# Side-chain changes in a minibinder against inorganic diphosphatase

The starting design, a 63-residue minibinder, is modelled with its first strand lying along a Hymenobacter inorganic diphosphatase. All structures and binding outcomes here are computational estimates, and none has been measured.

Target: MLEFLPYPGNYGFVPGTSTAAGFPLPVLVLAASQPAGTVLEVLPIGLVVLDNAGALERVVLAVPARPSQQILPETRTWTDFTQRYPAAQQILRLWFQHRASLGRVRIMGWKDEQAAVEHVRSVMR

Starting design: MAKLNDEGGIEVFTIKSEKKLEKLAKKVAKKKGEKKYSKNNRAISKLSKEELKKLIKEVDKED

A model of the two together, with the target as the first chain:
């Protein structure tokens, strides 16, 4: 039963980007687990703003662009995601909150796909 | 290397953790002579896709 709850996604990064902290832009891709070094074309659907020990961090939430890789069909926007898959959003919330139980990370907000795309553009180098 | 297409799509490389990403950044900075790998990851952006995949897999095997 609990094995049907999706792992929150694949951690990844966008080469050629640099956040204020000096790291490549982190992206959480909502797809089945992939080996390290897999390259995925993805569509941003949201942006999570986190407070990590006093530093704001932004994580892009994305889905695979290719239908064969999608686990959340018909999801192109934040509204699609929250309306169609509220359980998946709850899993993500719990996952980030579990990290926050270590006293270092707090969820500051969730923004839509337009904010996500603008953030990607702002960190391109 | 970074591309944002008309549909808003981007290319993402998977890596197993933030710690693995830090190891990757350090390894790449060392090879390219970058002094501030955590503040400026330009060295990663200069790698070909094949070089980057190879290094990610190398870092993934390290514990």
């Amino acid at each position: 039963m609990l094995e049907f709850l999706p792992y929150p996604g694949n951690y990844g990064f966008v080469p050629g980007t640099s956040t204020a902290a000096g790291f490549p832009l982190p992206v959480l891709v909502l797809a089945a687990s992939q080996p390290a070094g897999t390259v995925l074309e993805v569509l941003p659907i949201g942006l999570v703003v986190l407070d990590n020990a006093g530093a704001l961090e932004r994580v892009v939430l994305a889905v695979p662009a290719r239908p064969s890789q999608q686990i959340l069909p018909e999801t192109r926007t934040w509204t699609d995601f929250t309306q169609r898959y509220p359980a998946a959003q709850q899993i993500l919330r719990l996952w980030f909150q579990h990290r926050a139980s270590l006293g270092r990370v707090r969820i500051m907000g969730w923004k839509d796909e337009q904010a996500a795309v603008e953030h990607v553009r702002s960190v391109m180098r | 290397m970074a591309k944002l297409n008309d549909e808003g799509g981007i290319e993402v490389f998977t890596i197993k953790s933030e710690k693995k990403l830090e190891k990757l950044a350090k390894k790449v900075a060392k090879k390219k002579g970058e002094k501030k790998y955590s503040k400026n990851n330009r060295a990663i952006s200069k790698l070909s896709k094949e070089e980057l995949k190879k290094l990610i897999k190398e870092v993934d095997k390290e514990d």

Binder residues 10 to 15 form backbone hydrogen bonds with target Y11, F13, G37, T38, L40 and V42. Binder L4 rests against a target helix, and the binder's first and third helices flank target F13.

Each mutant is compared with the parent sequence, the best design so far. Its changes are carried forward only if predicted binding improves.

## E18M, N41T and L52F

Binder E18 lies near the like-charged target E57, N41 grazes the target loop around S18, and L52 packs on target F13 and P15. Is this mutant a better binder than the parent sequence?

No, it is predicted to be poorer. M18 reaches target Y11 and T41 meets target F23, while F52 trades target P15 for G37 and V39. Binder T14 loses a hydrogen bond to target G37, so the bulkier ring may disturb the neighbouring strand, though no change is tested alone.

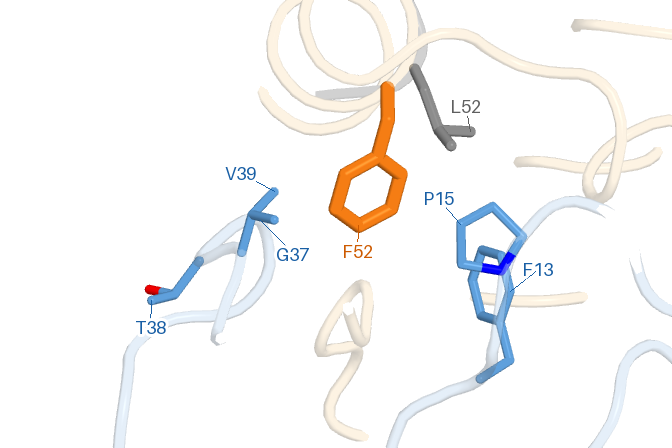
L52F beside target F13, P15, G37 and V39, with the old side chain gray, the new one orange and target residues blue. These views use one predicted model apiece and draw its polar contacts as dashes; a bond that most other predictions lack is treated as absent in the text.

## I10G and E11Y

Binder I10 packs on target V42 and V120, and E11 on target V39. What outcome is expected from this pair?

Binding is likely impaired. Y11 adds contact with target E41, but G10 keeps only its backbone hydrogen bond. Stripping away a hydrophobic side chain, and making the strand more flexible, is a plausible cause.

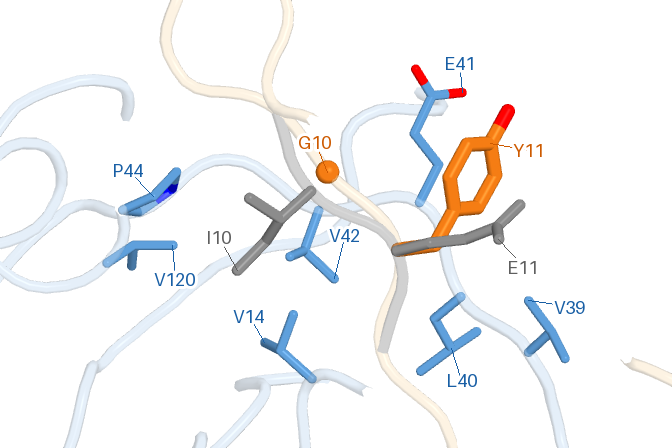
I10G and E11Y with target V39, E41, V42 and V120.

## L21M, E22Q and K39E

Binder L21 packs on target Y11, F13 and P24, E22 touches target F23, and K39 hardly reaches the target. Are these changes tolerated without loss of affinity?

Yes, predicted affinity is about unchanged. M21 keeps target F13 and P24, Q22 keeps target F23, and E39 makes no lasting contact. Similar side chains seem to do similar jobs here.

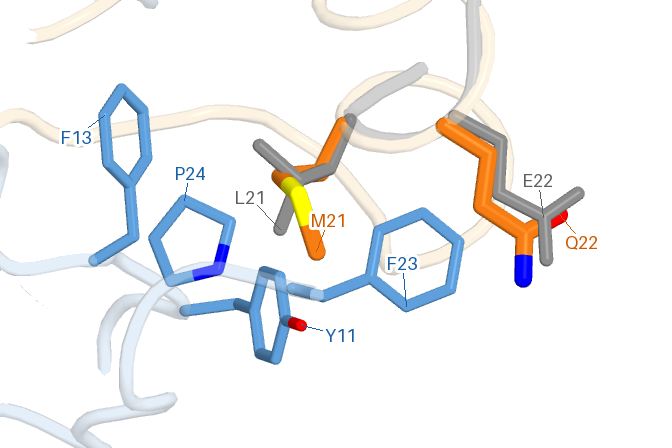
L21M and E22Q with target Y11, F13, F23 and P24.

## K3Y, T14D and I56M

Binder K3 brushes target M124, T14 hydrogen-bonds to the backbone of target P35, G37 and T38, and I56 packs on target F13, A36 and G37. Would these changes hurt binding?

Yes, they are predicted to hurt badly, leaving no reliable bound arrangement. Aspartate cannot donate a hydrogen bond as threonine's hydroxyl does, which makes T14D a suspect, but I56M may contribute too.

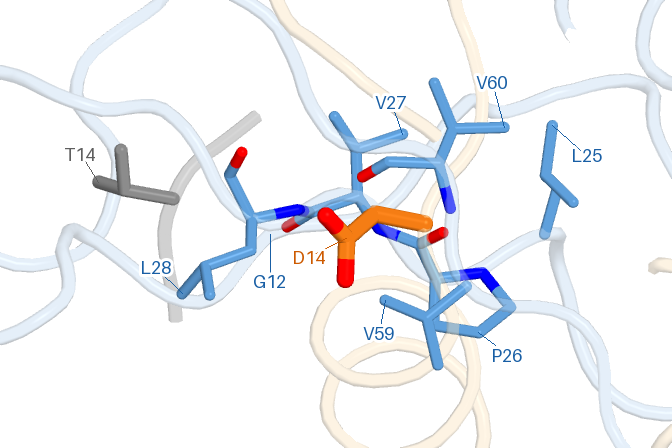
T14D laid onto the parent's pose, with target G12, L25, P26 and V27.

## E7F and V12A

Binder E7 forms a salt bridge with target R76, and V12 packs on target G12, V27 and V29. Would this mutant tighten or loosen the grip?

Neither, according to the prediction. F7 only skims target L43, and A12 loses the packing but retains its backbone bond to target L40. Neither the salt bridge nor valine's full bulk appears essential.

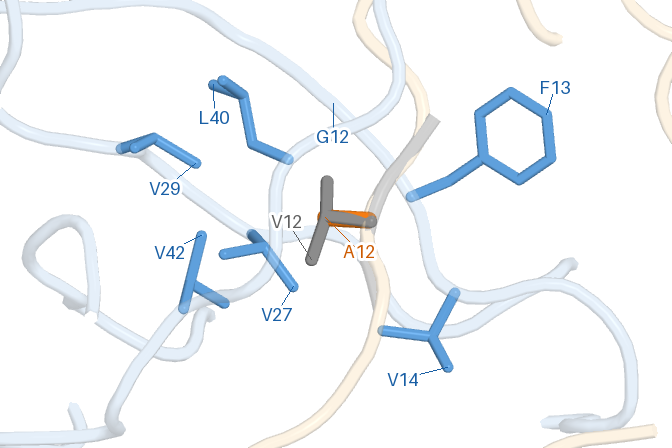
V12A with target G12, V27, V29 and L40.

## E11K and F13W

Binder E11 touches target V39, while binder F13 pairs backbones with target F13 and packs on that residue, P15 and V39. Might this mutant bind more poorly?

No, binding is expected to be similar. K11 and W13 preserve all these contacts, suggesting that charge matters little at position 11 and that position 13 has room for a larger ring.

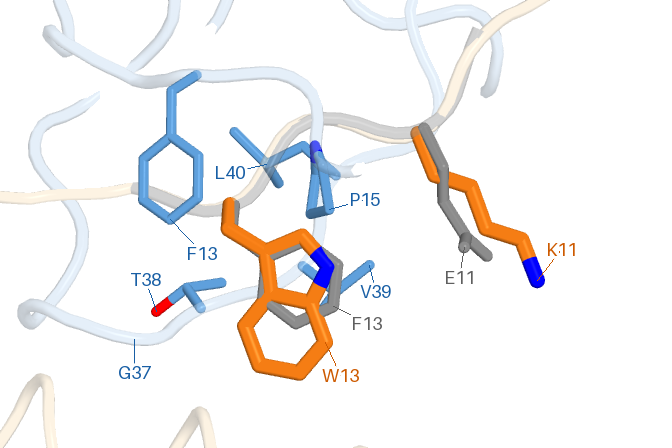
E11K and F13W with target F13, P15 and V39.

## N5Q and F13V

Binder N5 hydrogen-bonds to target E41, and binder F13 lies against target F13, P15 and V39. Does this pair make a better binder?

No, the model makes it a poorer one. Q5 loses the hydrogen bond, V13 exchanges target V39 for G37, and binder L52 slips off target P15. Valine may fill this surface less well than a ring, although the two effects cannot be separated.

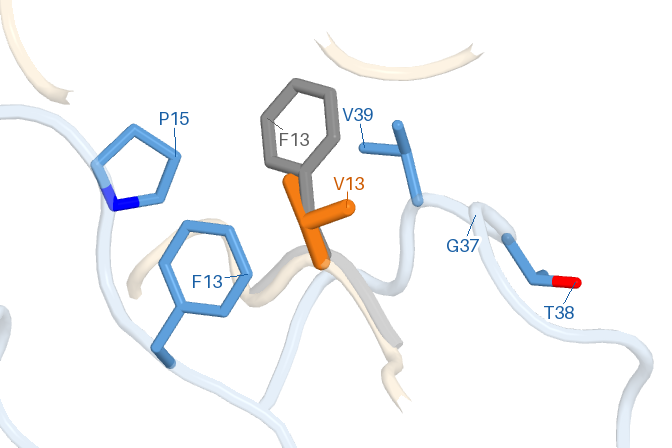
F13V with target F13, P15, G37 and V39.

## N5Q and I15R

Binder N5 bonds to target E41, while I15 packs on target Y11 and F13 and pairs backbones with the former. How should this mutant compare with the parent sequence?

Predicted binding is severely impaired, with no dependable pose. N5Q also appears in the previous, milder loss, which points toward I15R. A long, charged side chain probably suits these two aromatic rings poorly.

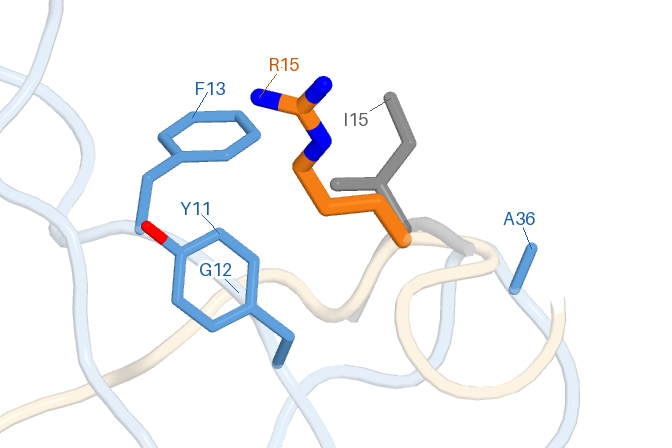
I15R with target Y11, G12, F13 and A36.

## I15G and N41H

Binder I15 sits against target Y11 and F13, and N41 lightly touches target T17, S18 and G22. Is this pair tolerated?

No, much of the predicted affinity is lost, and the binder cannot be placed with confidence. Glycine offers nothing to pack against the aromatic pair, a likely explanation, though H41 may share the blame.

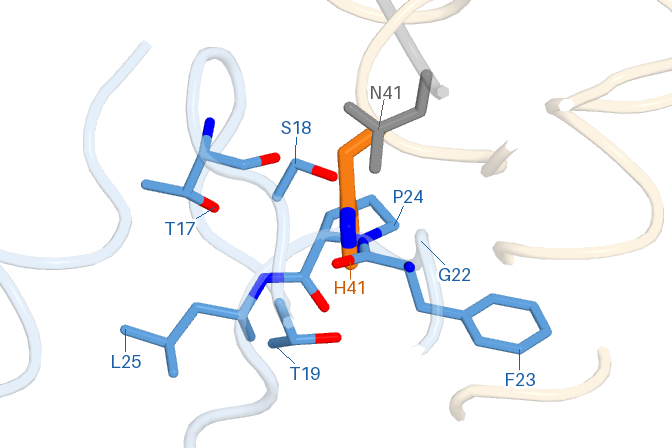
N41H laid onto the parent's pose, with target T17, S18, G22 and F23.

## M1S, V12K and I56V

Binder M1 grazes target P15, V12 faces target G12, V27 and V29, and I56 covers target F13, A36 and G37. Would these changes hurt how the binder sticks?

Yes, the predicted damage is large, and no convincing complex emerges. A site that accepts alanine may still reject lysine, whose charge is costly to bury among valines. Shortening I56 could also matter.

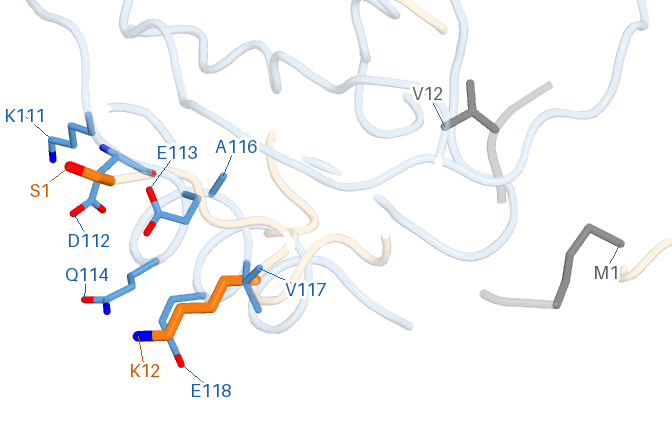
V12K and M1S laid onto the parent's pose, with target K111, D112, E113 and V117.

## L4I, G9E and R42E

Binder L4 packs on target V117, V120, R121 and M124, G9 barely reaches target V42 and L43, and R42 has no stable contact. Would the grip tighten or loosen?

It is predicted to tighten, and this mutant becomes the parent sequence. I4 keeps leucine's contacts, and E42 has no steady partner. E9 packs on target V42, L43 and A65 despite the like-charged target E41 nearby. Binder I10 gains target P44, while N5 loses its hydrogen bond. A side chain at position 9 may add packing and steady the strand, but its contribution is not isolated.

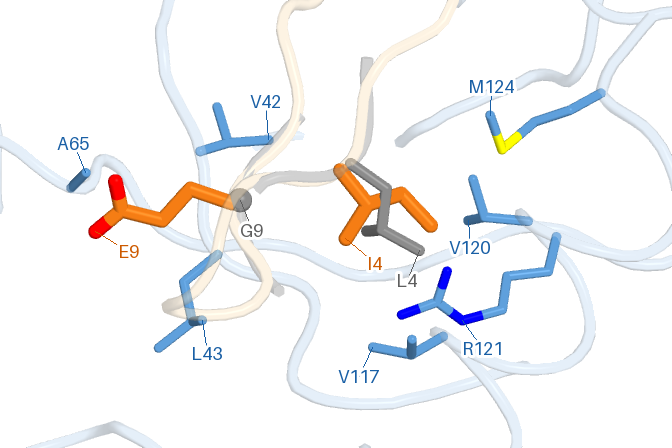
L4I and G9E with target V42, L43, A65, V120 and M124.

## E9V and L21M

Binder E9 packs on target V42, L43 and A65, and L21 now touches target F13 and P24. Might binding suffer?

No, it is expected to stay similar. V9 packs on target E41 and A65, and M21 keeps both contacts. Removing the like-charge pairing brings no evident gain, perhaps because some packing goes with it.

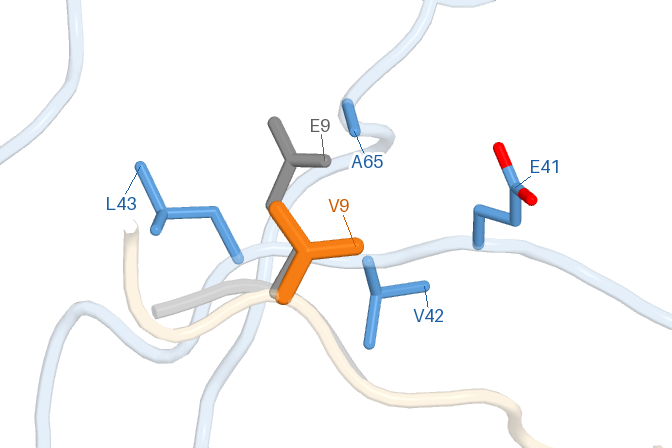
E9V with target E41, V42, L43 and A65.

## K3E and E7D

In the parent sequence, K3 only brushes target M124, and E7 target L43. Is this mutant the better binder?

No, the two are predicted to be on par. E3 and D7 remain just as peripheral, which probably explains why even a charge reversal matters little.

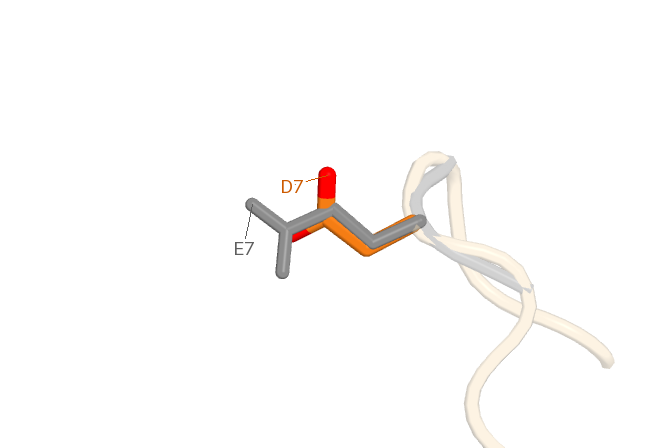
E7D, with no target residue close enough to be drawn.

## F13Q and I15S

Binder F13 packs on target F13, P15 and V39, and I15 on target Y11 and F13. What outcome is expected?

Binding is likely to be greatly impaired, and the modelled pose shifts. Both backbone bonds survive, but Q13 loses target P15, and S15 swaps its packing for a hydrogen bond to the backbone of target Y11. Polar side chains seem a poor substitute for hydrophobic cover here.

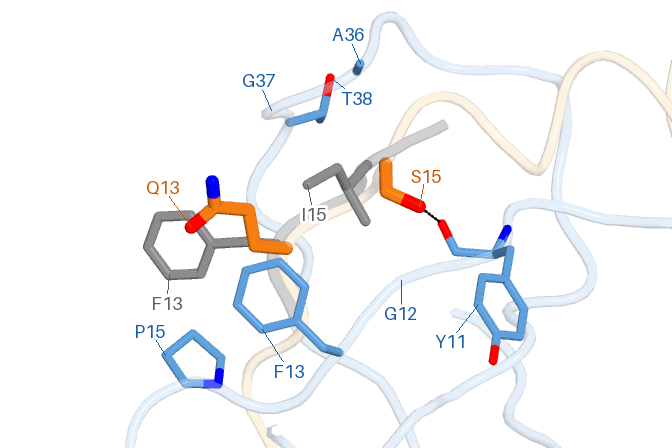
F13Q and I15S with target Y11, F13, P15 and G37.

## E9M, I15V and N41Y

Binder E9 rests on target V42, L43 and A65, and I15 on target Y11 and F13. N41 now bonds to the backbone of target G22 and packs on target F23 and P24. Are these changes tolerated?

Yes, with predicted affinity about the same. M9 and Y41 keep the earlier packing, though Y41 lacks the hydrogen bond. V15 still touches both rings, suggesting that a branched hydrophobic residue is what this position needs.

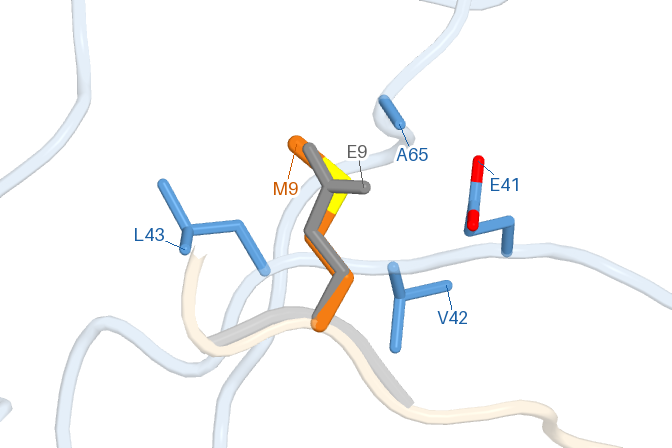
E9M with target E41, V42, L43 and A65.

## F13Y and N41A

Binder F13 covers target F13, P15 and V39, while N41 contacts target G22, F23 and P24. Would this pair hurt binding?

No, it is predicted to help, and both changes enter the parent sequence. Y13 keeps the ring's contacts. A41 packs on target S18, F23 and P24 and forms a backbone bond with target G22, while binder K49 gains target V39. Alanine may let its helix settle closer, but either change could be responsible.

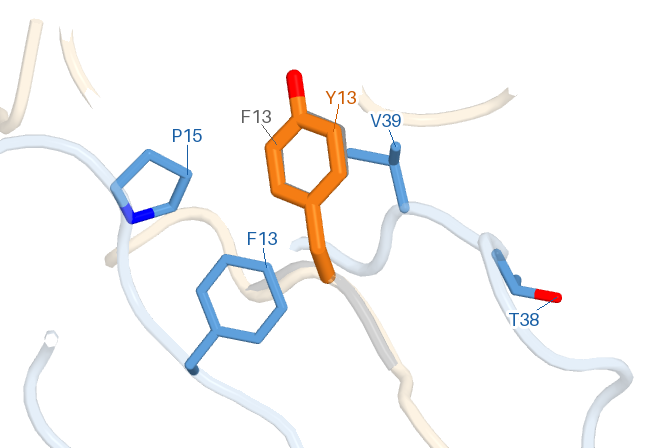
F13Y with target F13, P15, T38 and V39.

## E22D and E42D

Binder E22 packs on target F23, and E42 just skims target R125. Would shortening both tighten or loosen the grip?

Neither, in the model. D22 largely withdraws from target F23, D42 stays marginal, and binder K16 gains a hydrogen bond to target S33. These edge contacts probably contribute little.

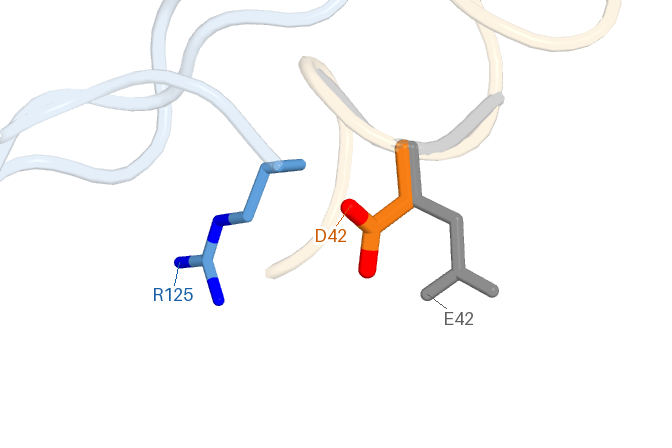
E42D with target R125.

## E11A and I56T

Binder E11 packs on target V39, and I56 on target F13, A36 and G37. Might this mutant bind more poorly?

Yes, much poorer binding is expected. A11 makes only glancing contacts, T56 loses target F13, and binder K49 leaves target V39. Every mutant altering I56 fares badly in the predictions, hinting that its shape matters, but each carries other changes too.

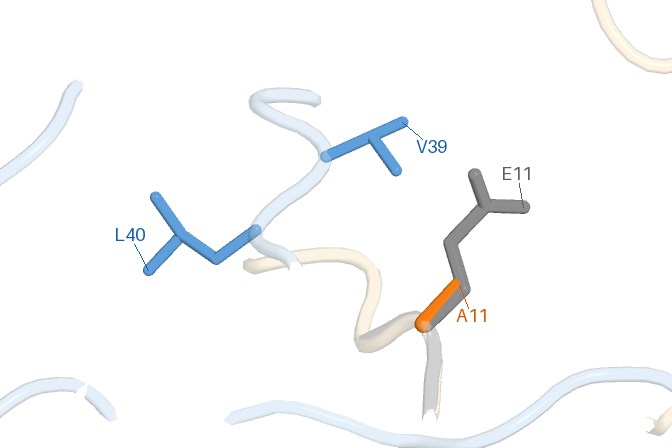
E11A with target V39 and L40.

## What the target wants

The best design overall carries L4I, G9E, F13Y, N41A and R42E. It is predicted to bind better than the starting design, with a confidently modelled interface.

Final design: MAKINDEGEIEVYTIKSEKKLEKLAKKVAKKKGEKKYSKNAEAISKLSKEELKKLIKEVDKED

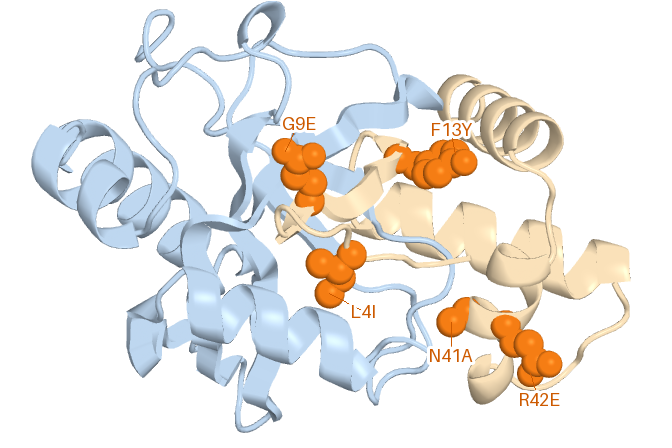
The final complex, with the target pale blue, the binder pale orange and side chains that differ from the start as orange spheres.

The predictions favor a backbone-paired strand backed by hydrophobic side chains, although grouped changes make each assignment an inference. Binder position 13 suits an aromatic ring and position 15 isoleucine or valine, both against target F13. Position 10 suits isoleucine against target V42 and V120, position 12 valine or alanine, and position 14 threonine with its hydrogen bonds.

Around that strand, they favor leucine or isoleucine at binder position 4, leucine at 52 and isoleucine at 56. Alanine at 41 fits the target's S18 to P24 loop. Position 9 accepts glutamate, valine or methionine, and position 11 a long side chain of either charge. Positions 3, 7, 22 and 42 appear forgiving.

The changes to avoid, on these predictions, are charges at binder positions 12, 14 and 15, glycine at 10 or 15, and small or polar replacements that thin the hydrophobic cover over target Y11 and F13.